# Designing a minibinder against GspF

The target is general secretion pathway protein GspF from Pseudomonadota, possibly a single domain of it: MTPRTRDEFLDLVDQLIFEIEEVMMCAQDEGDPEDYEFSELLPVYEQLSGDLKKLHAEVMQGRHVFGEDRDLPFMPLVNKWKQRLPFYNLFATLNAAQKHGF

The starting binder has 88 residues: MSEEEIIVEVIEAMLEVFGEIIENSDNLEELKKAYKAAKSIYIFVQANSGLFSYEQLRAVREVHRDVFFAYHAVLREKKKEEKEKKKQ

Predicted complex (target, then binder):
């Protein structure tokens, strides 16, 4: 499901935003209050959600530069937490499309 | 009809069922079951994305999201009611 267009790229960004929101809301509404693993990840999820929303806005406004084999700016954070992000592969797919360009 | 065409038709029918549930239900257990079913369909469609058009993939994601929020809206409302009862 690698994006091949700007619209498909934005849809993947939206999908990632929802995946983060789903995890955060499930933890809030159904979670074990003693789950320290989620507590450590909350700031990461909040940061990535904000970064993805910013990316979405910049792409919508035509201000985002694709291609030139350049990573998305939040990929160092994603990679730092690779082993604990359940949807890391979606980030990797998004970044591959970013690096390749359209 | 091919097996692939049957699969697509079943998923489209299920999306309609989910839409009707979220418009007509405030039953927490029903919404939870709908969410689990919609999530399972979302996972299946993502793994088999080659069988679906772009618009179908988007529709599945949107319905899954809508069911999720409908379920959690009711869940949060029930928790709020329980909290208000304890204050009384």
């Amino acid at each position: 499901m690698t994006p091949r267009t700007r619209d498909e790229f934005l849809d993947l960004v939206d999908q990632l935003i929802f995946e983060i929101e789903e995890v955060m809301m499930c933890a809030q509404d159904e979670g074990d209050p003693e789950d320290y693993e989620f507590s450590e990840l909350l700031p990461v999820y909040e940061q990535l959600s904000g970064d993805l929303k910013k990316l979405h806005a910049e792409v919508m406004q035509g201000r985002h530069v694709f291609g030139e084999d350049r990573d998305l700016p939040f990929m160092p954070l994603v990679n730092k937490w690779k082993q604990r992000l359940p949807f890391y592969n979606l980030f990797a797919t998004l970044n591959a499309a970013q690096k390749h360009g359209f | 009809m091919s097996e692939e065409e049957i699969i697509v038709e079943v998923i489209e029918a299920m999306l309609e069922v989910f839409g009707e549930i979220i418009e007509n239900s405030d039953n927490l257990e029903e919404l939870k079951k709908a969410y689990k079913a919609a999530k399972s369909i979302y996972i299946f469609v993502q793994a088999n994305s080659g069988l679906f058009s772009y618009e179908q993939l988007r529709a599945v994601r949107e319905v899954h999201r809508d069911v999720f929020f409908a379920y959690h809206a009711v869940l949060r409302e029930k928790k709020k009611e329980e909290k208000e009862k304890k204050k009384q």

The site is mostly one helical face of the target. Hydrophobic Phe18, Met25 and Cys26 lie among polar Gln15 and a run of acidic residues, including Asp11, Glu19, Glu22, Asp29 and Glu30. The binder meets this face with its second and third helices.

The structures are computed rather than measured, so read every effect on binding as a prediction. Each round makes substitutions in the parent sequence, meaning the best design so far, and is judged against it.

## 1. H64K

Is the H64K variant predicted to bind the target more strongly? No, it appears to bind far more weakly.

His64, on binder helix 3, rests against target Phe18. Lysine gives up that contact and forms salt bridges with target Glu19 and Glu22. Meanwhile, binder Tyr35 and Lys39 lose their bonds to Glu22, and binder Phe68 loses contact with Phe18. The new charge pairs seem not to repay the disruption around them, and the starting design stays.

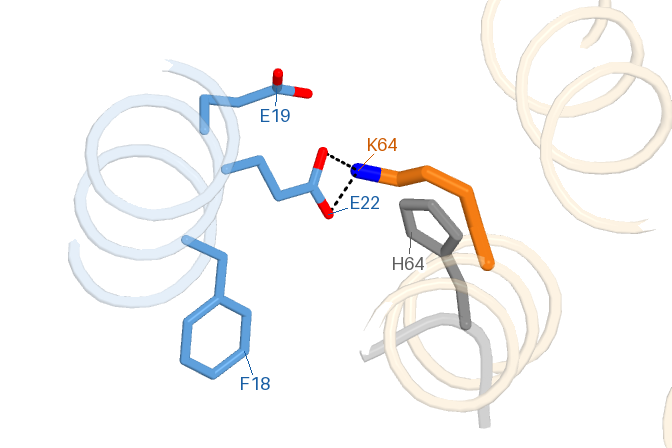
H64K beside target Phe18, Glu19 and Glu22, with the old side chain gray, the new one orange and target residues blue. In every panel, a dashed line is a polar contact in that particular model; a bond that most other predictions lack is treated as absent in the text.

## 2. Y42R, Q46N, L75R, K79N

Are Y42R, Q46N, L75R and K79N likely to hurt the interaction? Yes, they are predicted to hurt it badly.

On the parent's helix 2, Tyr42 hydrogen-bonds to target Gln15 and Glu19, while Gln46 grazes Gln15. On helix 3, Leu75 leans on target Asp29 and Lys79 bonds to its backbone. The variant cannot be placed reliably on the target, so its contacts are unknown and no one substitution can be blamed. None is kept.

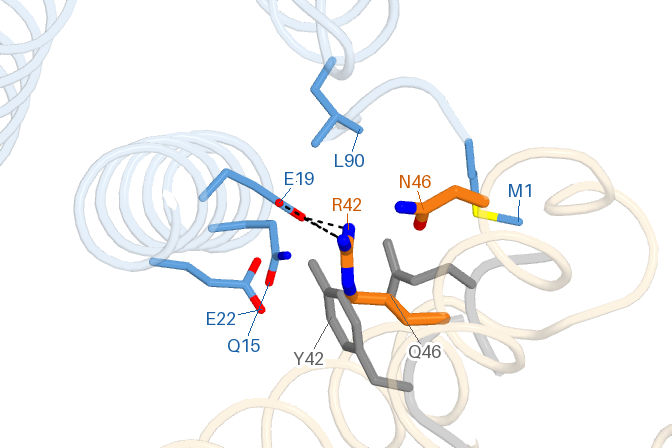
Y42R and Q46N with target Met1, Gln15, Glu19, Glu22 and Leu90.

## 3. K39A, F69L, L75N, K79Y

Is the predicted effect of K39A, F69L, L75N and K79Y on affinity enhancing, neutral or detrimental? Strongly detrimental.

Binder Lys39, on helix 2, pairs with target Glu22 in a salt bridge that alanine cannot make. Binder Phe69, on helix 3, covers target Phe18, Glu21 and Met25, and leucine offers less surface. The other two substitutions replace residues that hold target Asp29. Any of these could matter, but the variant has no dependable bound model to check, and the parent sequence stands.

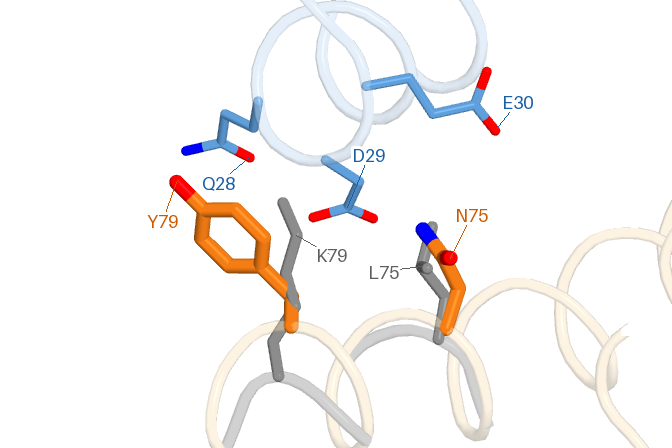
K79Y and L75N near target Gln28, Asp29 and Glu30, with the variant overlaid on the parent's pose.

## 4. R61H, F68L, Y71N

Is the variant with R61H, F68L and Y71N expected to bind more tightly than the parent sequence? No, far less tightly.

All three sit on binder helix 3. Arg61 forms a salt bridge with target Asp11 and a hydrogen bond with Gln15. Phe68 spans target Phe18, Glu22, Met25 and Cys26, and Tyr71 bonds to target Glu30. The smaller replacements may fall short of these partners, although how the variant would dock is unclear. It is set aside.

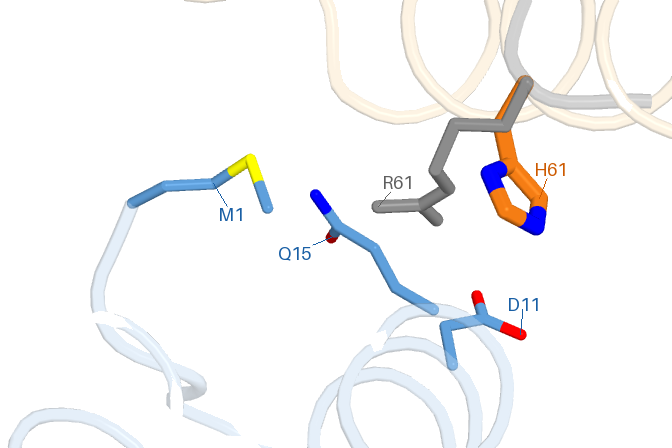
R61H near target Met1, Asp11 and Gln15, with the variant overlaid on the parent's pose.

## 5. E29K, Y54W, R58K

Does the variant with E29K, Y54W and R58K show enhanced predicted affinity over the parent sequence? Yes, enhanced.

At the start of binder helix 3, Trp54 keeps tyrosine's contacts with target Glu8 and Asp11, including the hydrogen bond to Asp11, and its larger ring also reaches Met1 and Pro3. Binder Lys58 forms a salt bridge with Asp11, which Arg58 only brushed. Elsewhere in the binder, Arg61 loses its bridge to Asp11, Ser49 gains a bond to the Met1 backbone, and position 29 makes no lasting contact.

The broader ring and the relocated salt bridge are both plausible contributors, but their effects cannot be separated. All three substitutions enter the parent sequence.

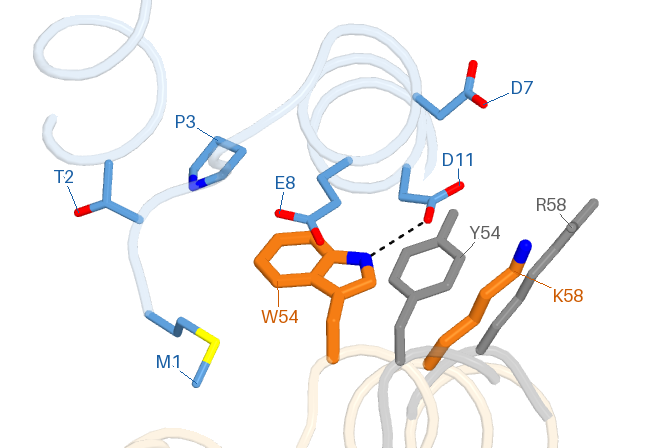
Y54W and R58K with target Met1, Pro3, Glu8, Asp11 and their neighbors.

## 6. E9A

Were the binder to carry E9A, how would it fare against the target? Its predicted binding is on par with the parent's.

Position 9 lies on binder helix 1, where neither glutamate nor alanine steadily touches the target, which probably explains the indifference. Glu9 stays.

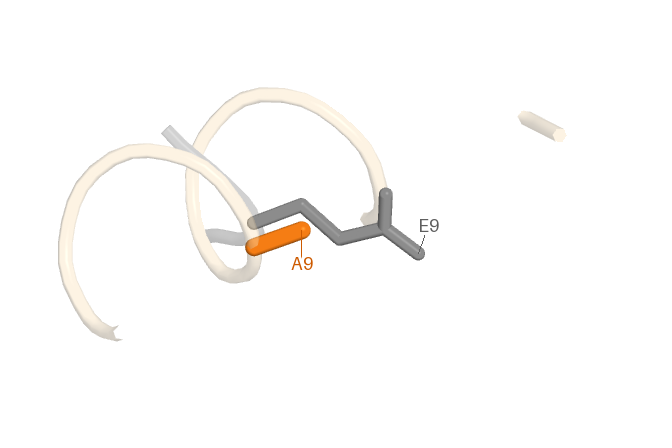
E9A, with no target residue near enough to draw.

## 7. K39Y, Q46F, F52M

Is the variant with K39Y, Q46F and F52M predicted to bind more strongly? No, it appears to bind much more weakly.

Binder Tyr39 only skims the target, forfeiting lysine's salt bridge with Glu22. Phe46 settles against target Leu90, while Met52, in a binder loop, grazes target Met1 just as phenylalanine does. Binder Trp54 also loses its hold on target Asp11, and Leu57 on Met1. The added hydrophobic contact apparently cannot offset these losses, so the parent is retained.

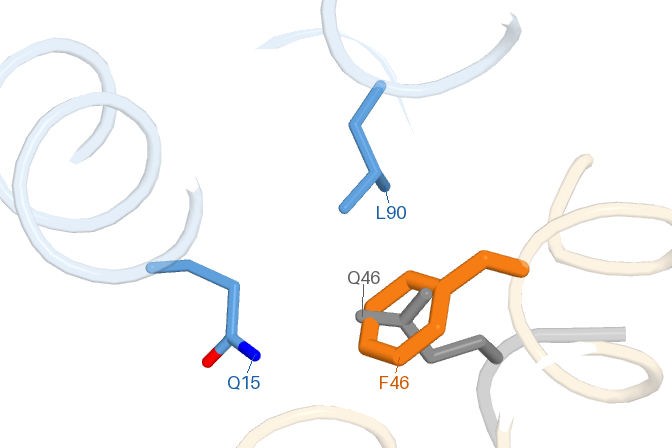
Q46F beside target Gln15 and Leu90.

## 8. K32Y, S49M, F68Y, F69Y

Would K32Y, S49M, F68Y and F69Y be likely to harm the interaction? Yes, the predicted harm is severe.

In the parent, Lys32 on helix 2 lightly touches target Glu30, and loop residue Ser49 bonds to the backbone of target Met1. Phe68 and Phe69 both lie over target Phe18 and Met25. Adding hydroxyl groups to those rings could be costly on a hydrophobic patch, but with four substitutions and no trustworthy docked structure, that is conjecture. The variant is dropped.

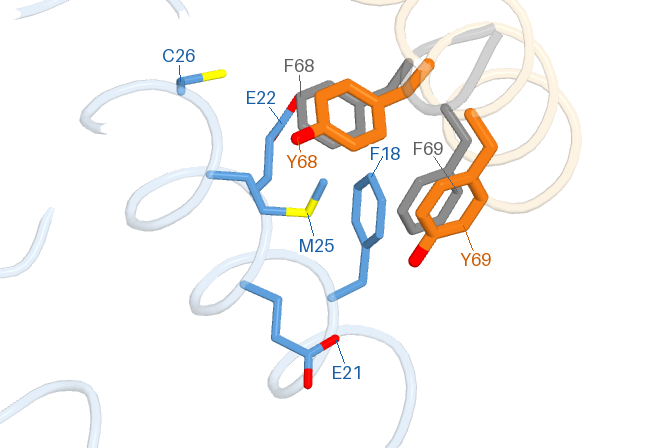
F68Y and F69Y with target Phe18, Glu21, Glu22, Met25 and Cys26.

## 9. H64R

How should the computed effect of H64R on affinity be classed: enhancing, neutral or detrimental? Enhancing.

In this parent, His64 touches target Phe18 and hydrogen-bonds to Glu22. Arginine keeps the Phe18 contact while forming salt bridges with target Glu19 and Glu22. The gain comes even though binder Tyr42 loosens from target Gln15 and Glu19, and Ser49 loses its bond to target Met1.

Lysine makes the same bridges in round 1, on an earlier parent, but abandons Phe18. Arginine's flat, charged guanidinium group may let it serve the ring and the acids at once. H64R is carried forward.

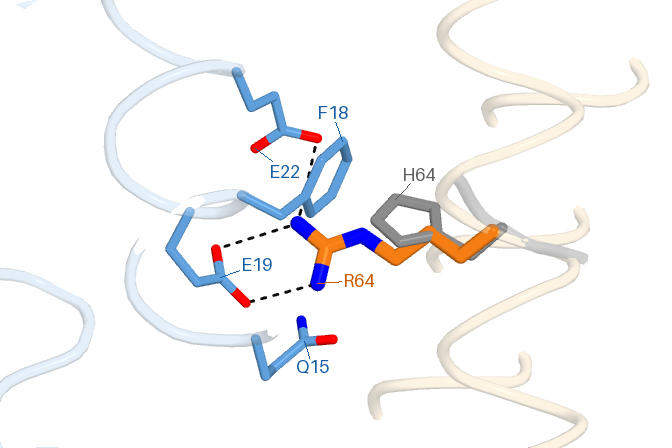
H64R among target Gln15, Phe18, Glu19 and Glu22.

## 10. L57I, F68M, F69I

Is the variant with L57I, F68M and F69I modeled to bind more tightly than the parent sequence? No, much less tightly.

Along binder helix 3, Ile57 retains only a trace of leucine's contact with target Met1, Met68 misses target Cys26, and Ile69 has no stable partner. Binder Trp54 and Lys58 also lose some packing, though Tyr35 and Tyr42 gain contacts. Thinner coverage of the hydrophobic patch is a likely cause, and the parent is unchanged.

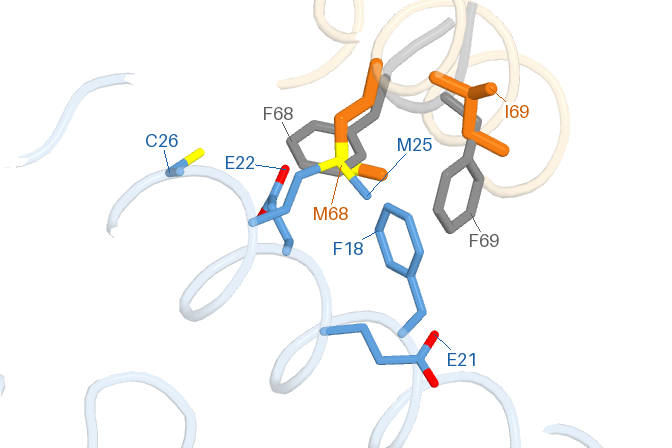
F68M and F69I with target Phe18, Glu21, Glu22, Met25 and Cys26.

## 11. R64K, R65K, F69K

Do R64K, R65K and F69K enhance predicted affinity over the parent sequence? No, it is greatly diminished.

Binder Lys64 again bridges to target Glu19 and Glu22 without touching Phe18, and binder Lys39 again loses its bridge to Glu22. Lys65 stays against Phe18, but Lys69 gives up the phenylalanine's contacts. Gains at binder Tyr35 and Tyr42 do not rescue the variant, which is discarded. Even on an acidic target, positive charge seems a poor replacement for packing.

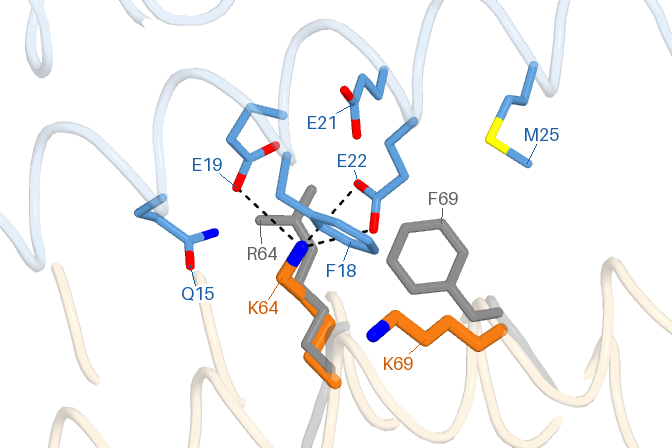
R64K and F69K with target Phe18, Glu19, Glu22, Met25 and their neighbors.

## 12. Y35K, K39V, L57R, R76Q

If the binder carried Y35K, K39V, L57R and R76Q, how would it compare with the parent sequence? It is expected to fare far worse.

The parent's Tyr35 and Lys39 both bond to target Glu22, Leu57 lies against target Met1, and Arg76, late in helix 3, forms a salt bridge with target Asp29. Valine and glutamine cannot supply the two charge pairs, which may contribute. No convincing bound arrangement emerges to confirm this, and nothing is carried forward.

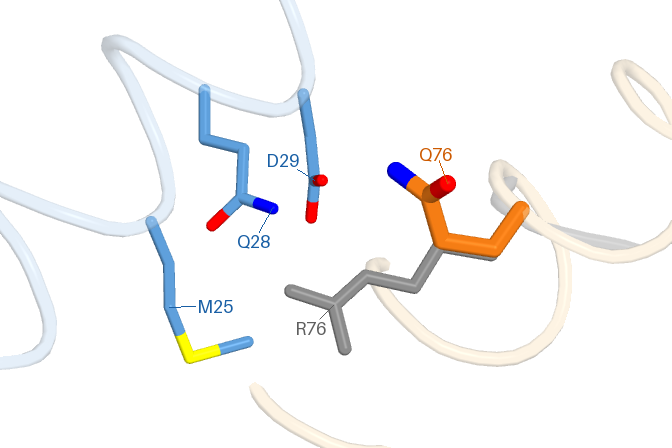
R76Q near target Met25, Gln28 and Asp29, with the variant overlaid on the parent's pose.

## 13. R65K

Is the R65K variant predicted to bind more strongly? No, it appears comparable.

On binder helix 3, lysine preserves arginine's contact with target Phe18 and adds one with Gln15. Either long side chain seems adequate, which suggests that the loss in round 11 comes from R64K, F69K or both. The parent keeps Arg65.

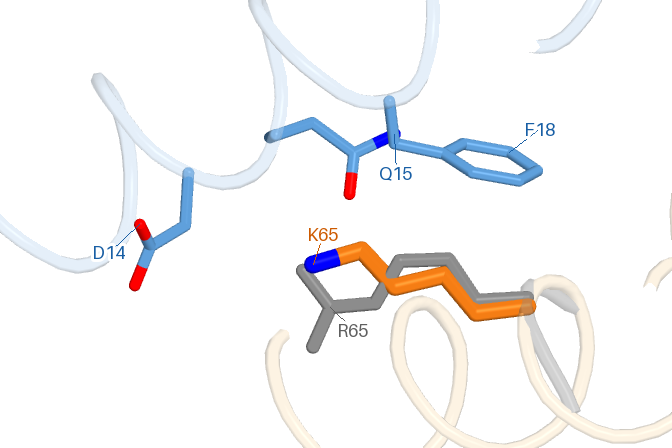
R65K beside target Asp14, Gln15 and Phe18.

## 14. K39Y, Y42V, R61Q

Are K39Y, Y42V and R61Q likely to weaken the interaction? Yes, the prediction is a large loss.

Binder Gln61 keeps arginine's contact with target Gln15 and adds a hydrogen bond. On helix 2, however, neither Tyr39 nor Val42 engages the target. The Lys39 bridge to target Glu22 disappears, as do Tyr42's light contacts, and binder His72 slips off target Glu30. A weaker grip by helix 2 may be responsible. The parent stands.

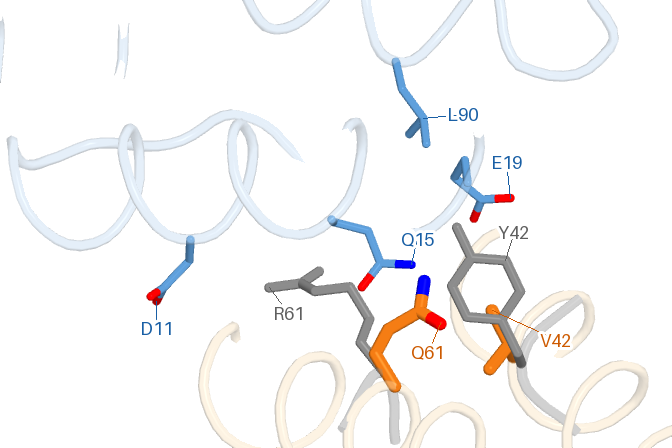
R61Q and Y42V with target Asp11, Gln15, Glu19 and Leu90.

## 15. N27D

Is N27D enhancing, neutral or detrimental for predicted affinity? Neutral.

Position 27 sits in a binder loop and has no persistent target contact with either side chain. The added negative charge is presumably too remote from the acidic site to matter, and Asn27 remains.

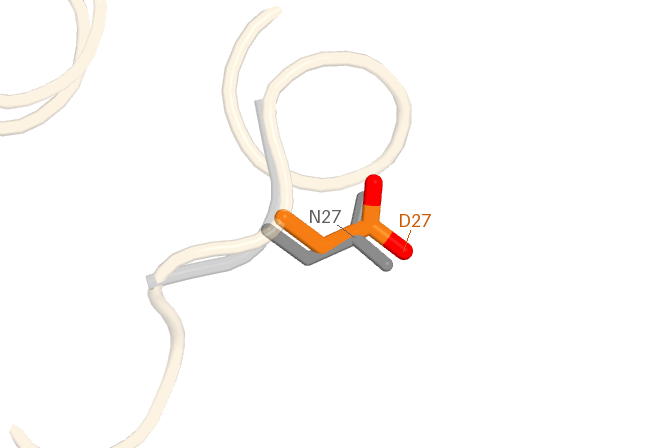
N27D, with no target residue close enough to show.

## 16. I43N, S53T, L57A, R61F

Is the variant with I43N, S53T, L57A and R61F predicted to bind more tightly than the parent sequence? Yes, more tightly.

Binder Phe61 keeps the contact with target Gln15 and extends to Phe18, bringing another ring to the hydrophobic patch. Arg61 has lacked its salt bridge since round 5, so losing its charge may cost little. Binder Ala57 still meets target Met1, loop residue Thr53 just reaches it, and position 43 on helix 2 remains without a steady partner. Binder Tyr42 regains its hydrogen bond to Gln15.

Phe61 offers a plausible explanation, but it is not tested alone. All four substitutions are kept.

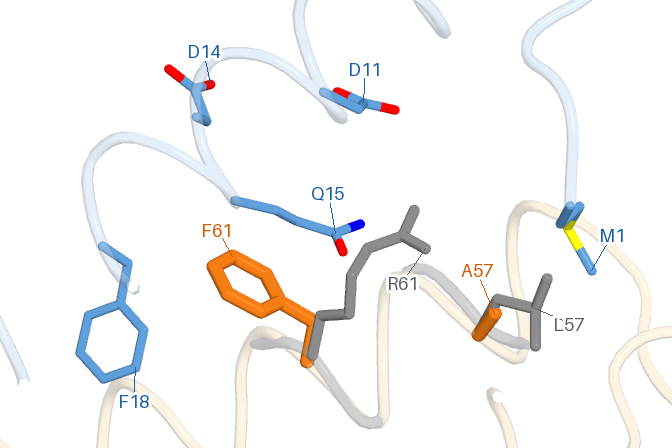
R61F and L57A with target Met1, Asp11, Asp14, Gln15 and Phe18.

## The resulting design

The best design overall comes from round 16: MSEEEIIVEVIEAMLEVFGEIIENSDNLKELKKAYKAAKSIYNFVQANSGLFTWEQAKAVFEVRRDVFFAYHAVLREKKKEEKEKKKQ

It carries E29K, I43N, S53T, Y54W, L57A, R58K, R61F and H64R. It is predicted to bind far better than the starting design, and its interface is modeled with confidence.

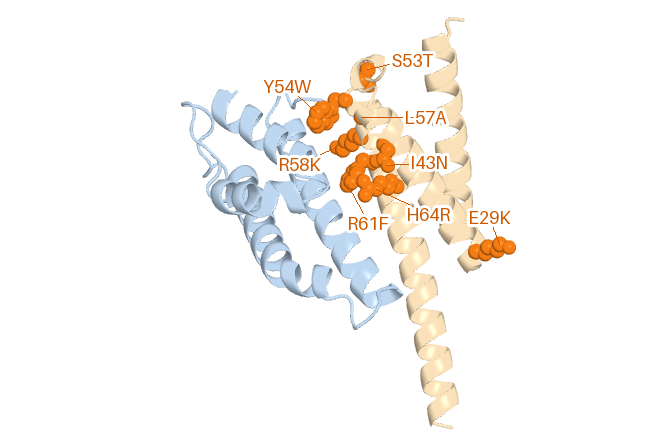
The final complex, with the target pale blue, the binder pale orange and side chains that differ from the start as orange spheres.

## What this target wants from a binder

The predictions favor an aromatic center bordered by positive charges. Binder Phe61, Phe68 and Phe69 gather around target Phe18, with the latter two also covering Met25. Binder position 64 favors arginine, the only improvement isolated by a single substitution, which touches Phe18 while pairing with target Glu19 and Glu22. Position 65 accepts arginine or lysine.

At one end of binder helix 3, the favored design uses a broad Trp54 ring against the target's N-terminus and Lys58 against target Asp11. At the other, Tyr71, His72, Leu75, Arg76 and Lys79 hold target Asp29 and Glu30 through packing, hydrogen bonds and charge. From binder helix 2, Tyr35 and Lys39 bond to target Glu22, Tyr42 to Gln15 and Lys32 to Glu30.

The predictions disfavor lysine at binder position 64. Every variant replacing Lys39, Phe68 or Phe69 also fares far worse, though always alongside other substitutions. Overall, the models favor adding charge where it preserves the packing around target Phe18 and Met25.